The target, a DUF6894 domain-containing protein from Bradyrhizobium: MRTYYFDTKDGVPVRDRIGLEFASAAAAITHSKQMASKIRRENPSGDVDRHVVVIDESGKEIHREAIYPA

The starting antibody Fv: VH: EVQLVESGGVLVKPGGSLKLSCAASGFTFSDYIMSWVRQTPEKRLEWVATIVQDGNNKYYTDDVKGRFTVSRDNARNNLFLQMSHLRSEDTGIYYCSRIDTITNKDFWGRGTTLTVSS VL: DIQMTQSPTSLSVSVGETVTITCRISENNGFRSAWYQQKEGKSPQLLVYAADYLDDGVPSRFSGSGSGTQYSLKINSLQSEDFGNYYCQHWKSGRATFGGGTKVEIK

Here is the predicted structure of the unmutated complex.
């Protein structure tokens, strides 16, 4: 189990204050897709550059999930 | 309006079992991380458990592991805390809390009181 | 295991005074701390998150500061409605820890 953070970036970053443990990076990436889906449902149109950024416990960005797919 | 209403807190003898409930309304329950936090008679706040949106990850404070189970029913908008082997140290007000990791904000219910005493 | 040490345990102050509450955390947590206010008979309410961001509706006389292992909550020109209990809190890996609390009461 390793900790991952899920920051939201759309000009001003919103830092994840919780962090969650997952068994793999793949599981953390799946969680970021769930977050992106929630944001898209609540804001059906928005900046195409908005992402959920997955950060591992060393501070390394390992994935960006687009909130508004092209 | 967001509402969280806890229930099920009663007087229970040590060694007993009890299930607390938290009824949620006014928001899409399945979109939020939920947690249980208790407040002791001495007014200390103690985090108890966290459960992610789909229920697949659960986290517990060490002192309740093996005794408490957090669960959720997303179809009925309920959060639960199943407790067993209750001790006097478990006495307190139990709050459910909605956590929004996107905005970093939370919302707390009004609590339900559990007393574990002979 | 994360330990949090909150000080002072209590304050007896008058309206208009400035107070500072400090929380030390046994590990560097970045900006993952928060402050809560609890008034008598109420549930705790978020005041400050991510070290220094005020929650909506929180008066500007409240401010948070700090980073790493030490965080502070400052109340400038304390008002009568500010009496109550204050708690620092931080998250790590889906788990939260609270400080022991500070009771702020009228002198």
């Amino acid at each position: 189990m390793r900790t991952y953070y899920f920051d939201t970036k759309d000009g001003v970053p919103v830092r994840d204050r919780i962090g969650l443990e997952f068994a793999s990076a793949a599981a953390a990436i799946t969680h970021s897709k769930q977050m992106a889906s929630k944001i898209r449902r609540e804001n059906p149109s928005g900046d195409v550059d908005r992402h959920v950024v997955v950060i591992d416990e060393s501070g390394k960005e390992i994935h960006r999930e687009a909130i508004y797919p092209a | 309006e967001v509402q969280l209403v806890e229930s099920g807190g009663v007087l229970v003898k040590p060694g007993g079992s009890l299930k607390l409930s938290c009824a949620a309304s006014g928001f899409t329950f399945s979109d939020y991380i939920m947690s249980w936090v208790r407040q002791t008679p001495e007014k200390r706040l103690e985090w108890v458990a966290t459960i992610v949106q789909d229920g697949n990850n659960k986290y517990y404070t060490d002192d309740v592991k093996g005794r408490f189970t957090v669960s959720r029913d997303n179809a009925r908008n309920n959060l639960f805390l199943q407790m067993s082997h209750l001790r006097s140290e478990d006495t307190g007000i139990y709050y459910c809390s909605r956590i929004d990791t996107i905005t970093n904000k939370d919302f707390w219910g009004r609590g339900t009181t559990l007393t574990v005493s002979s | 295991d994360i330990q949090m040490t909150q000080s002072p345990t209590s304050l007896s102050v008058s309206v208009g005074e400035t107070v500072t509450i400090t929380c030390r955390i046994s590990e560097n947590n970045g900006f993952r701390s928060a402050w809560y206010q609890q008034k008598e008979g109420k549930s705790p309410q978020l005041l400050v998150y991510a070290a220094d961001y005020l929650d909506d509706g929180v008066p500007s006389r409240f401010s948070g500061s700090g980073s790493g292992t030490q965080y502070s909550l400052k109340i400038n020109s304390l008002q009568s409605e500010d009496f109550g209990n204050y708690y620092c809190q931080h998250w790590k890996s889906g788990r939260a820890t609270f400080g022991g609390g500070t009771k702020v009461e009228i002198k």

The site centers on a loop running from V14 to G19. Strands contribute T3, Y5, F6 and L20 to F22, and a helical surface adds H31, Q34, M35, K38, R41 and E42. Antibody residues carry the prefix HC (heavy chain) or LC (light chain) and are numbered sequentially along each chain. Unprefixed residues belong to the target.

Every structure and binding outcome here is computed, and none has been measured. Each variant is compared with the baseline, the best design so far, and its mutations carry forward only if it is superior by the score.

The first variant is HC D54L/LC G94D. HC D54, in CDR-H2, hydrogen-bonds to Q34, while LC G94, in CDR-L3, pairs its backbone with I18 and G19. Predicted binding is much weaker, and no reliable complex emerges. Leucine cannot supply the side-chain hydrogen bond, and aspartate may crowd the backbone pairing.

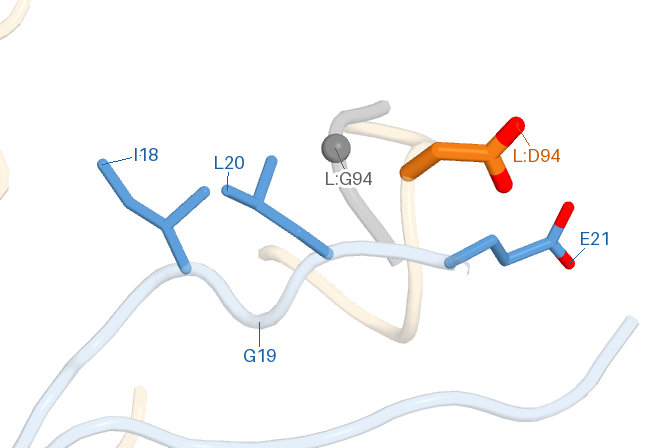
LC G94D beside I18 to E21, with the old side chain in gray, the new in orange and target residues in blue. These views use one predicted model apiece and draw its polar contacts as dashes; the text counts only contacts that most of the models share.

HC D100Q changes a CDR-H3 aspartate that only grazes K38. The mutation is predicted to diminish binding, and the antibody's placement becomes uncertain. A negative charge near that lysine may help even without close contact.

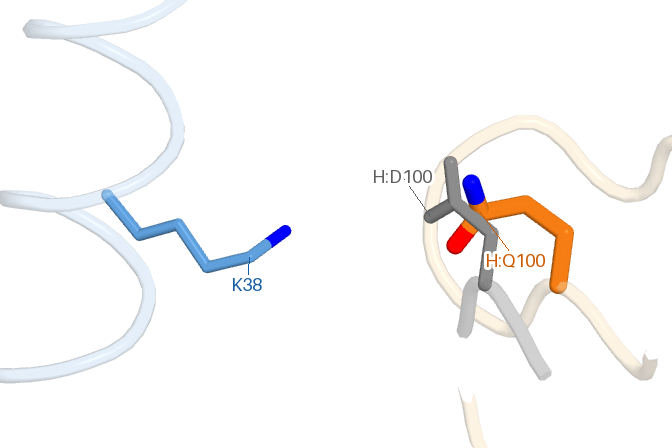
HC D100Q near K38.

In HC T101V/LC R32K, the threonine lies against I18, and the CDR-L1 arginine lies along Y5 and R17 while hydrogen-bonding to the D16 backbone. This variant is inferior by the score. Valine still meets I18, but lysine makes no lasting contact, and hydrogen bonds from HC N104 and LC Q89 disappear. Arginine's flat guanidinium group may offer something that charge alone cannot.

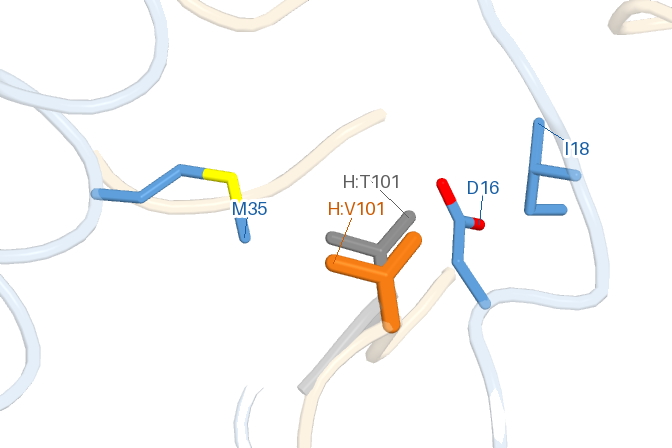
HC T101V with D16, I18 and M35.

HC D100N/D106P removes two CDR-H3 acids, one near K38 and one salt-bridged to R17. The pair is predicted to diminish binding sharply, leaving no dependable model of the complex. Attraction to the basic site probably falls, and proline may also distort the loop.

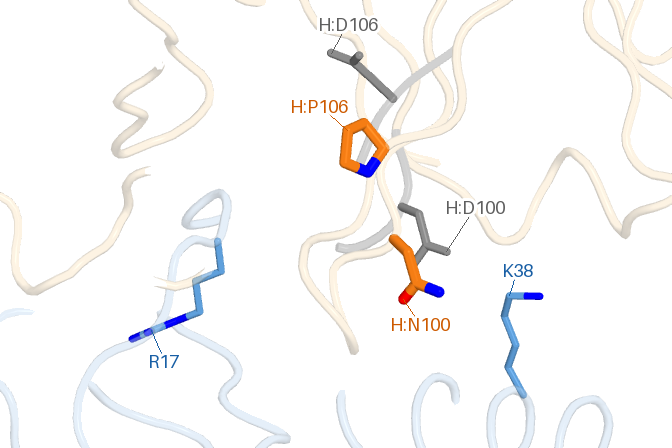
HC D100N/D106P with R17 and K38.

HC N104R/LC F31Y alters an asparagine that hydrogen-bonds to R15 and R17, and a phenylalanine resting on R15. Predicted binding is weaker, with no clear docking arrangement. A long cation may fit poorly between target arginines, although the tyrosine could also contribute.

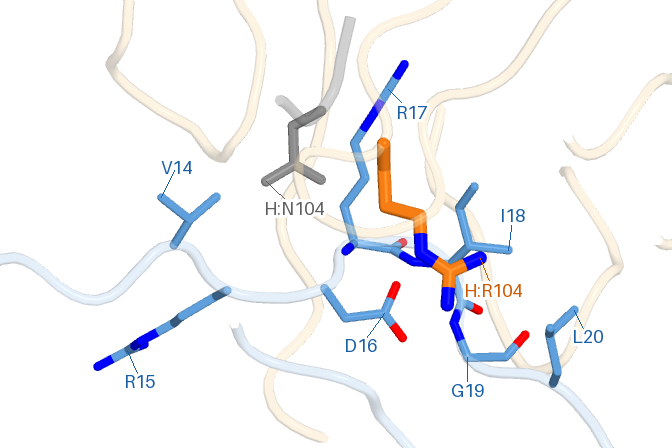
HC N104R overlaid on the baseline pose, beside V14 to L20.

HC Y59M/LC R32K pairs the same lysine mutation with replacement of a CDR-H2 tyrosine that touches L20 and hydrogen-bonds to the E21 backbone. The variant is predicted to bind more weakly and cannot be placed with confidence. Both replacements give up hydrogen-bonding capacity, so either could be responsible.

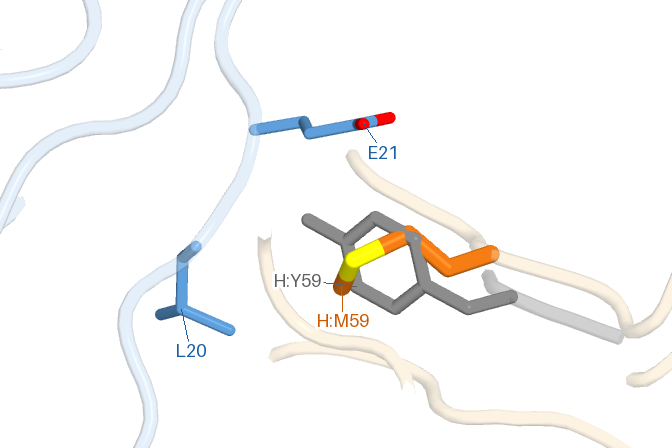
HC Y59M beside L20 and E21.

HC V52I/LC F31R changes a CDR-H2 valine touching L20 and the phenylalanine on R15. Predicted binding is stronger, and this becomes the baseline. Isoleucine keeps the L20 contact, the arginine finds no stable partner, and LC Q89 loses its hydrogen bond to R17. The extra methyl group may improve the fit against L20, but the contacts do not explain the gain.

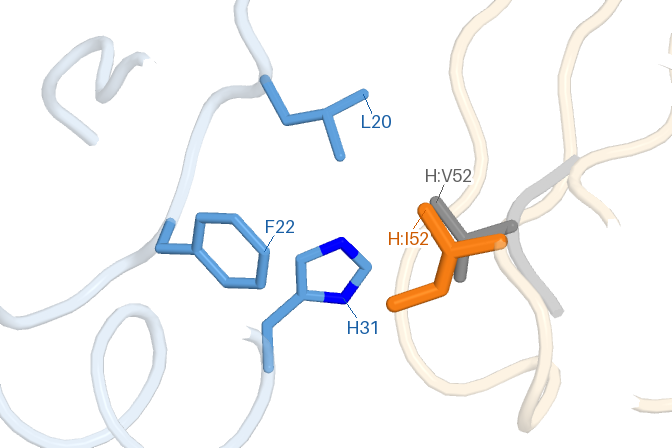
HC V52I with L20, F22 and H31.

HC T101Y/K105L replaces the threonine against I18 and a CDR-H3 lysine with no persistent target contact. The pair is predicted to boost binding and is carried forward. The tyrosine reaches F6, D16 and M35, hydrogen-bonds to H31 and pairs its backbone with R17, while the leucine stays clear of the target. Nearby, HC I102 shifts onto V14, and a salt bridge that the previous baseline had between HC D100 and K38 is lost. An aromatic ring with a polar tip plausibly suits this mixed pocket, though neither mutation is tested alone.

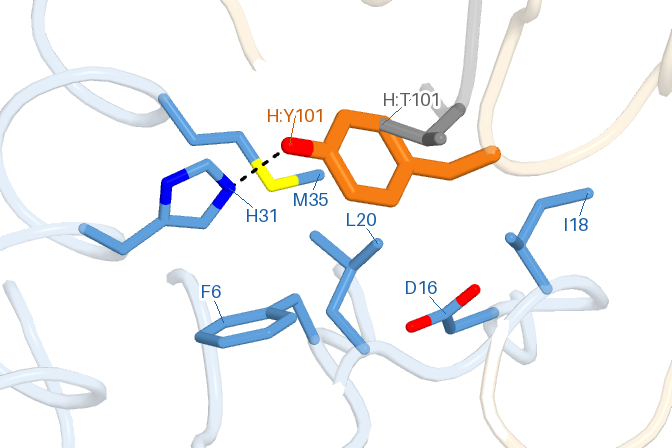
HC T101Y among F6, D16, I18, L20, H31 and M35.

HC D31S/Y101S shrinks that tyrosine and removes a CDR-H1 aspartate that touches K38 and forms a salt bridge with R41, close to the like-charged E42. The variant is far inferior by the score and yields no trustworthy structure. Serine presumably neither fills the pocket nor replaces the ion pair.

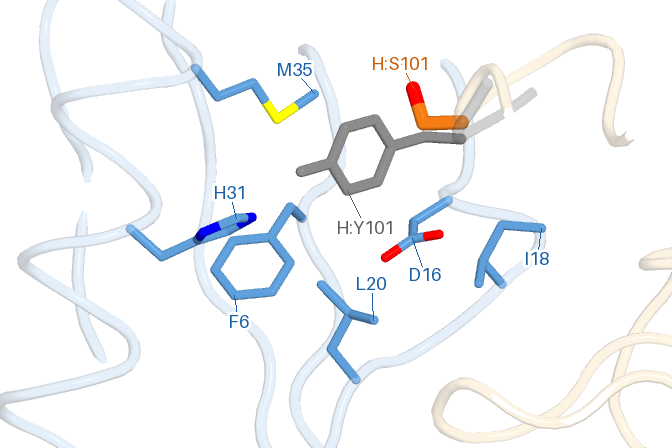
HC Y101S overlaid on the baseline pose, with F6, D16, H31 and M35.

HC I102W enlarges the CDR-H3 residue now resting against V14. Predicted binding is much weaker, and the binding mode is unresolved. The rigid indole is probably too bulky for this position.

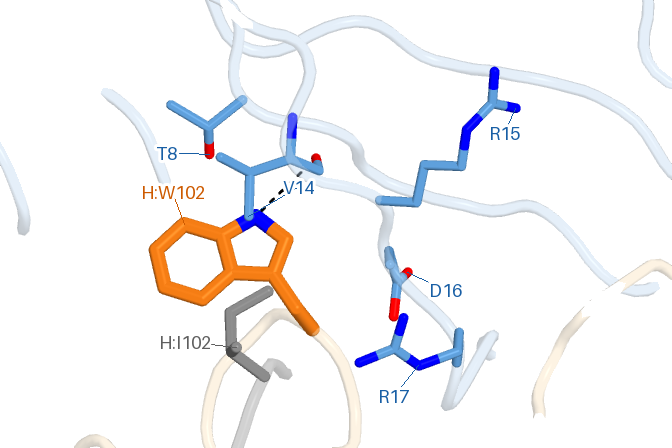
HC I102W near T8 and V14 to R17.

HC N57D/LC R31E introduces two acids. The CDR-H2 asparagine touches F22 and hydrogen-bonds to the E21 backbone, and the arginine now bonds through its backbone to R17, despite their like charges. The variant is predicted to bind far more weakly, without a settled orientation. Although glutamate might seem to complement R17, aspartate loses a hydrogen-bond donor and brings negative charge near E21, which may outweigh any benefit.

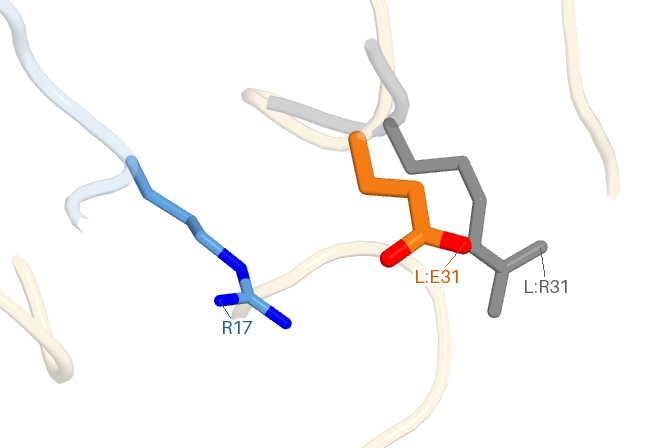
LC R31E beside R17.

HC I102S puts a small polar residue at the V14 contact. It is inferior by the score. Serine only brushes V14, R15 and R17. Together with the tryptophan result, this suggests a preference for a medium-sized hydrophobic side chain.

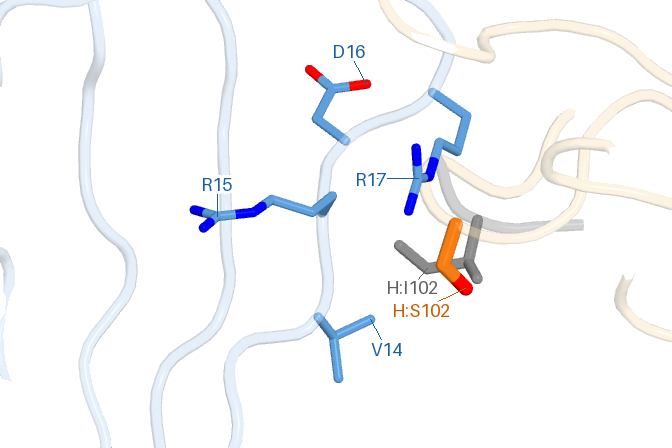
HC I102S beside V14 to R17.

HC Y32D/N104F changes a CDR-H1 tyrosine lying against K38 and the asparagine, which by now only skims R17 and I18. The mutations are predicted to diminish binding greatly. Aspartate forms a salt bridge with K38 and phenylalanine contacts R17 and I18, but HC I33 and HC I52 lose L20, and HC I99 loses I18. The new contacts apparently come at the expense of the hydrophobic center.

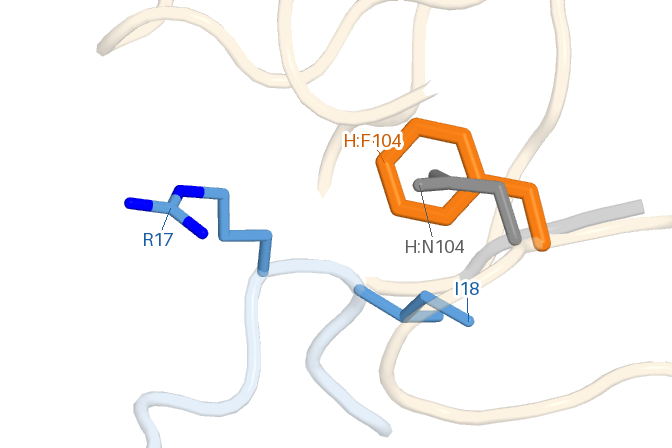
HC N104F with R17 and I18.

HC Y59M alone replaces the tyrosine that covers L20 and E21 and bonds to the E21 backbone. Predicted binding is much weaker. Methionine touches both residues but cannot make that hydrogen bond. CDR-L3 contacts also shift: LC S93 loses T3 and E21, and LC G94 trades G19 for I18. The ring and its hydroxyl may hold this edge of the interface in register.

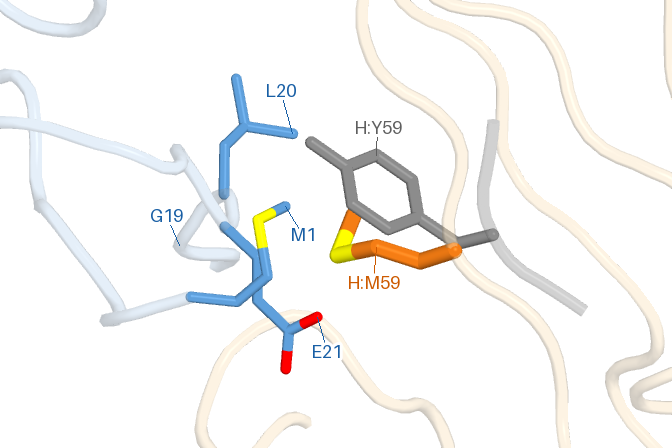
HC Y59M with M1, G19, L20 and E21.

HC Y59R/LC S93L changes the same tyrosine and a CDR-L3 serine that hydrogen-bonds to T3 and touches E21. The variant is far inferior by the score, and its position on the target is uncertain. Leucine lacks the hydroxyl for T3, and flexible arginine may be a poor substitute for the ring, even beside an acid.

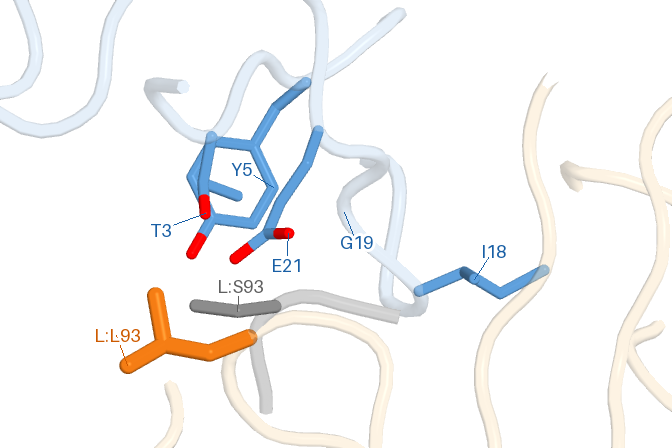
LC S93L with T3, Y5, I18, G19 and E21.

HC Y59R/Y101N removes both the tyrosine at L20 and E21 and the one reaching F6, M35 and H31. It is predicted to bind much more weakly, again without a credible complex. Asparagine is probably too short to span the pocket, but the two effects cannot be separated.

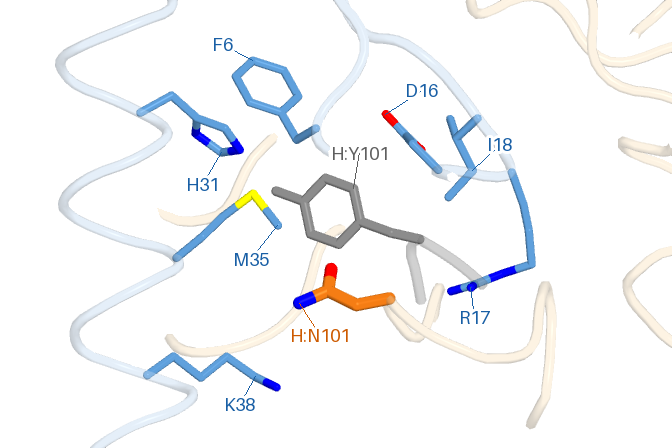
HC Y101N with F6, D16, R17, H31 and M35.

HC N104G removes the side chain that lies loosely beside R17 and I18. Predicted binding is stronger, making this the new baseline. Glycine only grazes I18, while LC G94 regains its backbone hydrogen bond to that residue. LC R31 loses both its bond to R17 and its like-charge proximity. Extra room or flexibility may let the loops settle, consistent with the poorer variants carrying arginine or phenylalanine here.

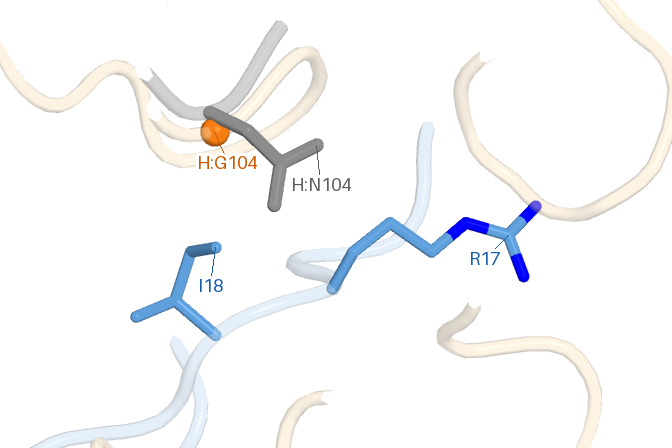
HC N104G beside R17 and I18.

HC Q53R changes a CDR-H2 glutamine in marginal contact with H31. It is predicted to diminish binding substantially. Arginine lies along Q34 and hydrogen-bonds to its backbone, but also approaches R41. Charge repulsion likely outweighs the added contacts.

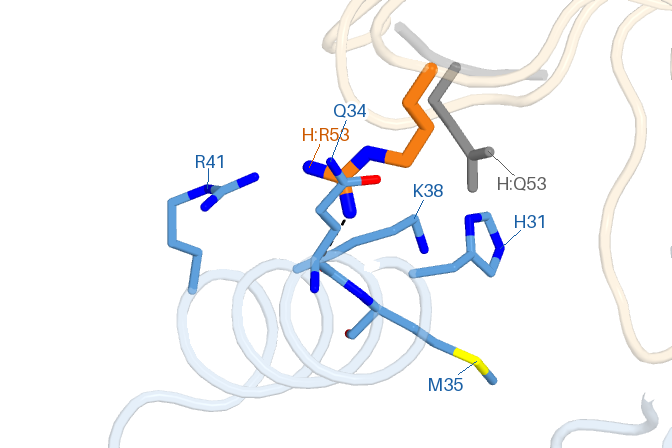
HC Q53R with H31, Q34, M35, K38 and R41.

The best design overall carries HC V52I/T101Y/N104G/K105L and LC F31R. Its interface is modelled with confidence, and its predicted binding is much stronger than that of the starting antibody.

Its sequence is: VH: EVQLVESGGVLVKPGGSLKLSCAASGFTFSDYIMSWVRQTPEKRLEWVATIIQDGNNKYYTDDVKGRFTVSRDNARNNLFLQMSHLRSEDTGIYYCSRIDYITGLDFWGRGTTLTVSS VL: DIQMTQSPTSLSVSVGETVTITCRISENNGRRSAWYQQKEGKSPQLLVYAADYLDDGVPSRFSGSGSGTQYSLKINSLQSEDFGNYYCQHWKSGRATFGGGTKVEIK

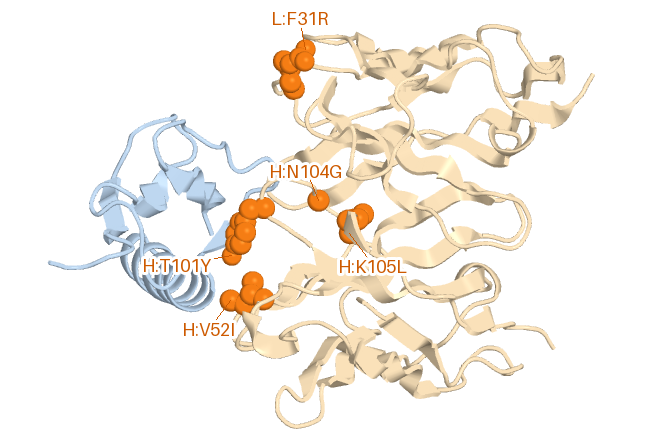
The final complex, with the target in pale blue, the antibody in pale orange and mutated side chains as orange spheres.

For this target, the predictions favor a hydrophobic center, with HC I33 and HC I52 against L20, and HC I99 and LC W91 against I18. They favor tyrosine at HC 59, bonded to the E21 backbone, and at HC 101, reaching F6, M35 and H31, although the latter evidence comes from paired mutations. HC 102 does best with a medium aliphatic side chain against V14, and HC 104 with glycine.

Around this center, the better-scoring designs keep LC R32 along Y5 and R17, small residues at LC S93 and LC G94 for hydrogen bonds to T3 and I18, and HC D54 and HC N57 for bonds to Q34 and E21. They also retain HC D31 and HC D100 near R41 and K38. The predictions argue against bulk at HC 102 or HC 104, positive charge near R41, and any added contact that costs the hold on I18 and L20.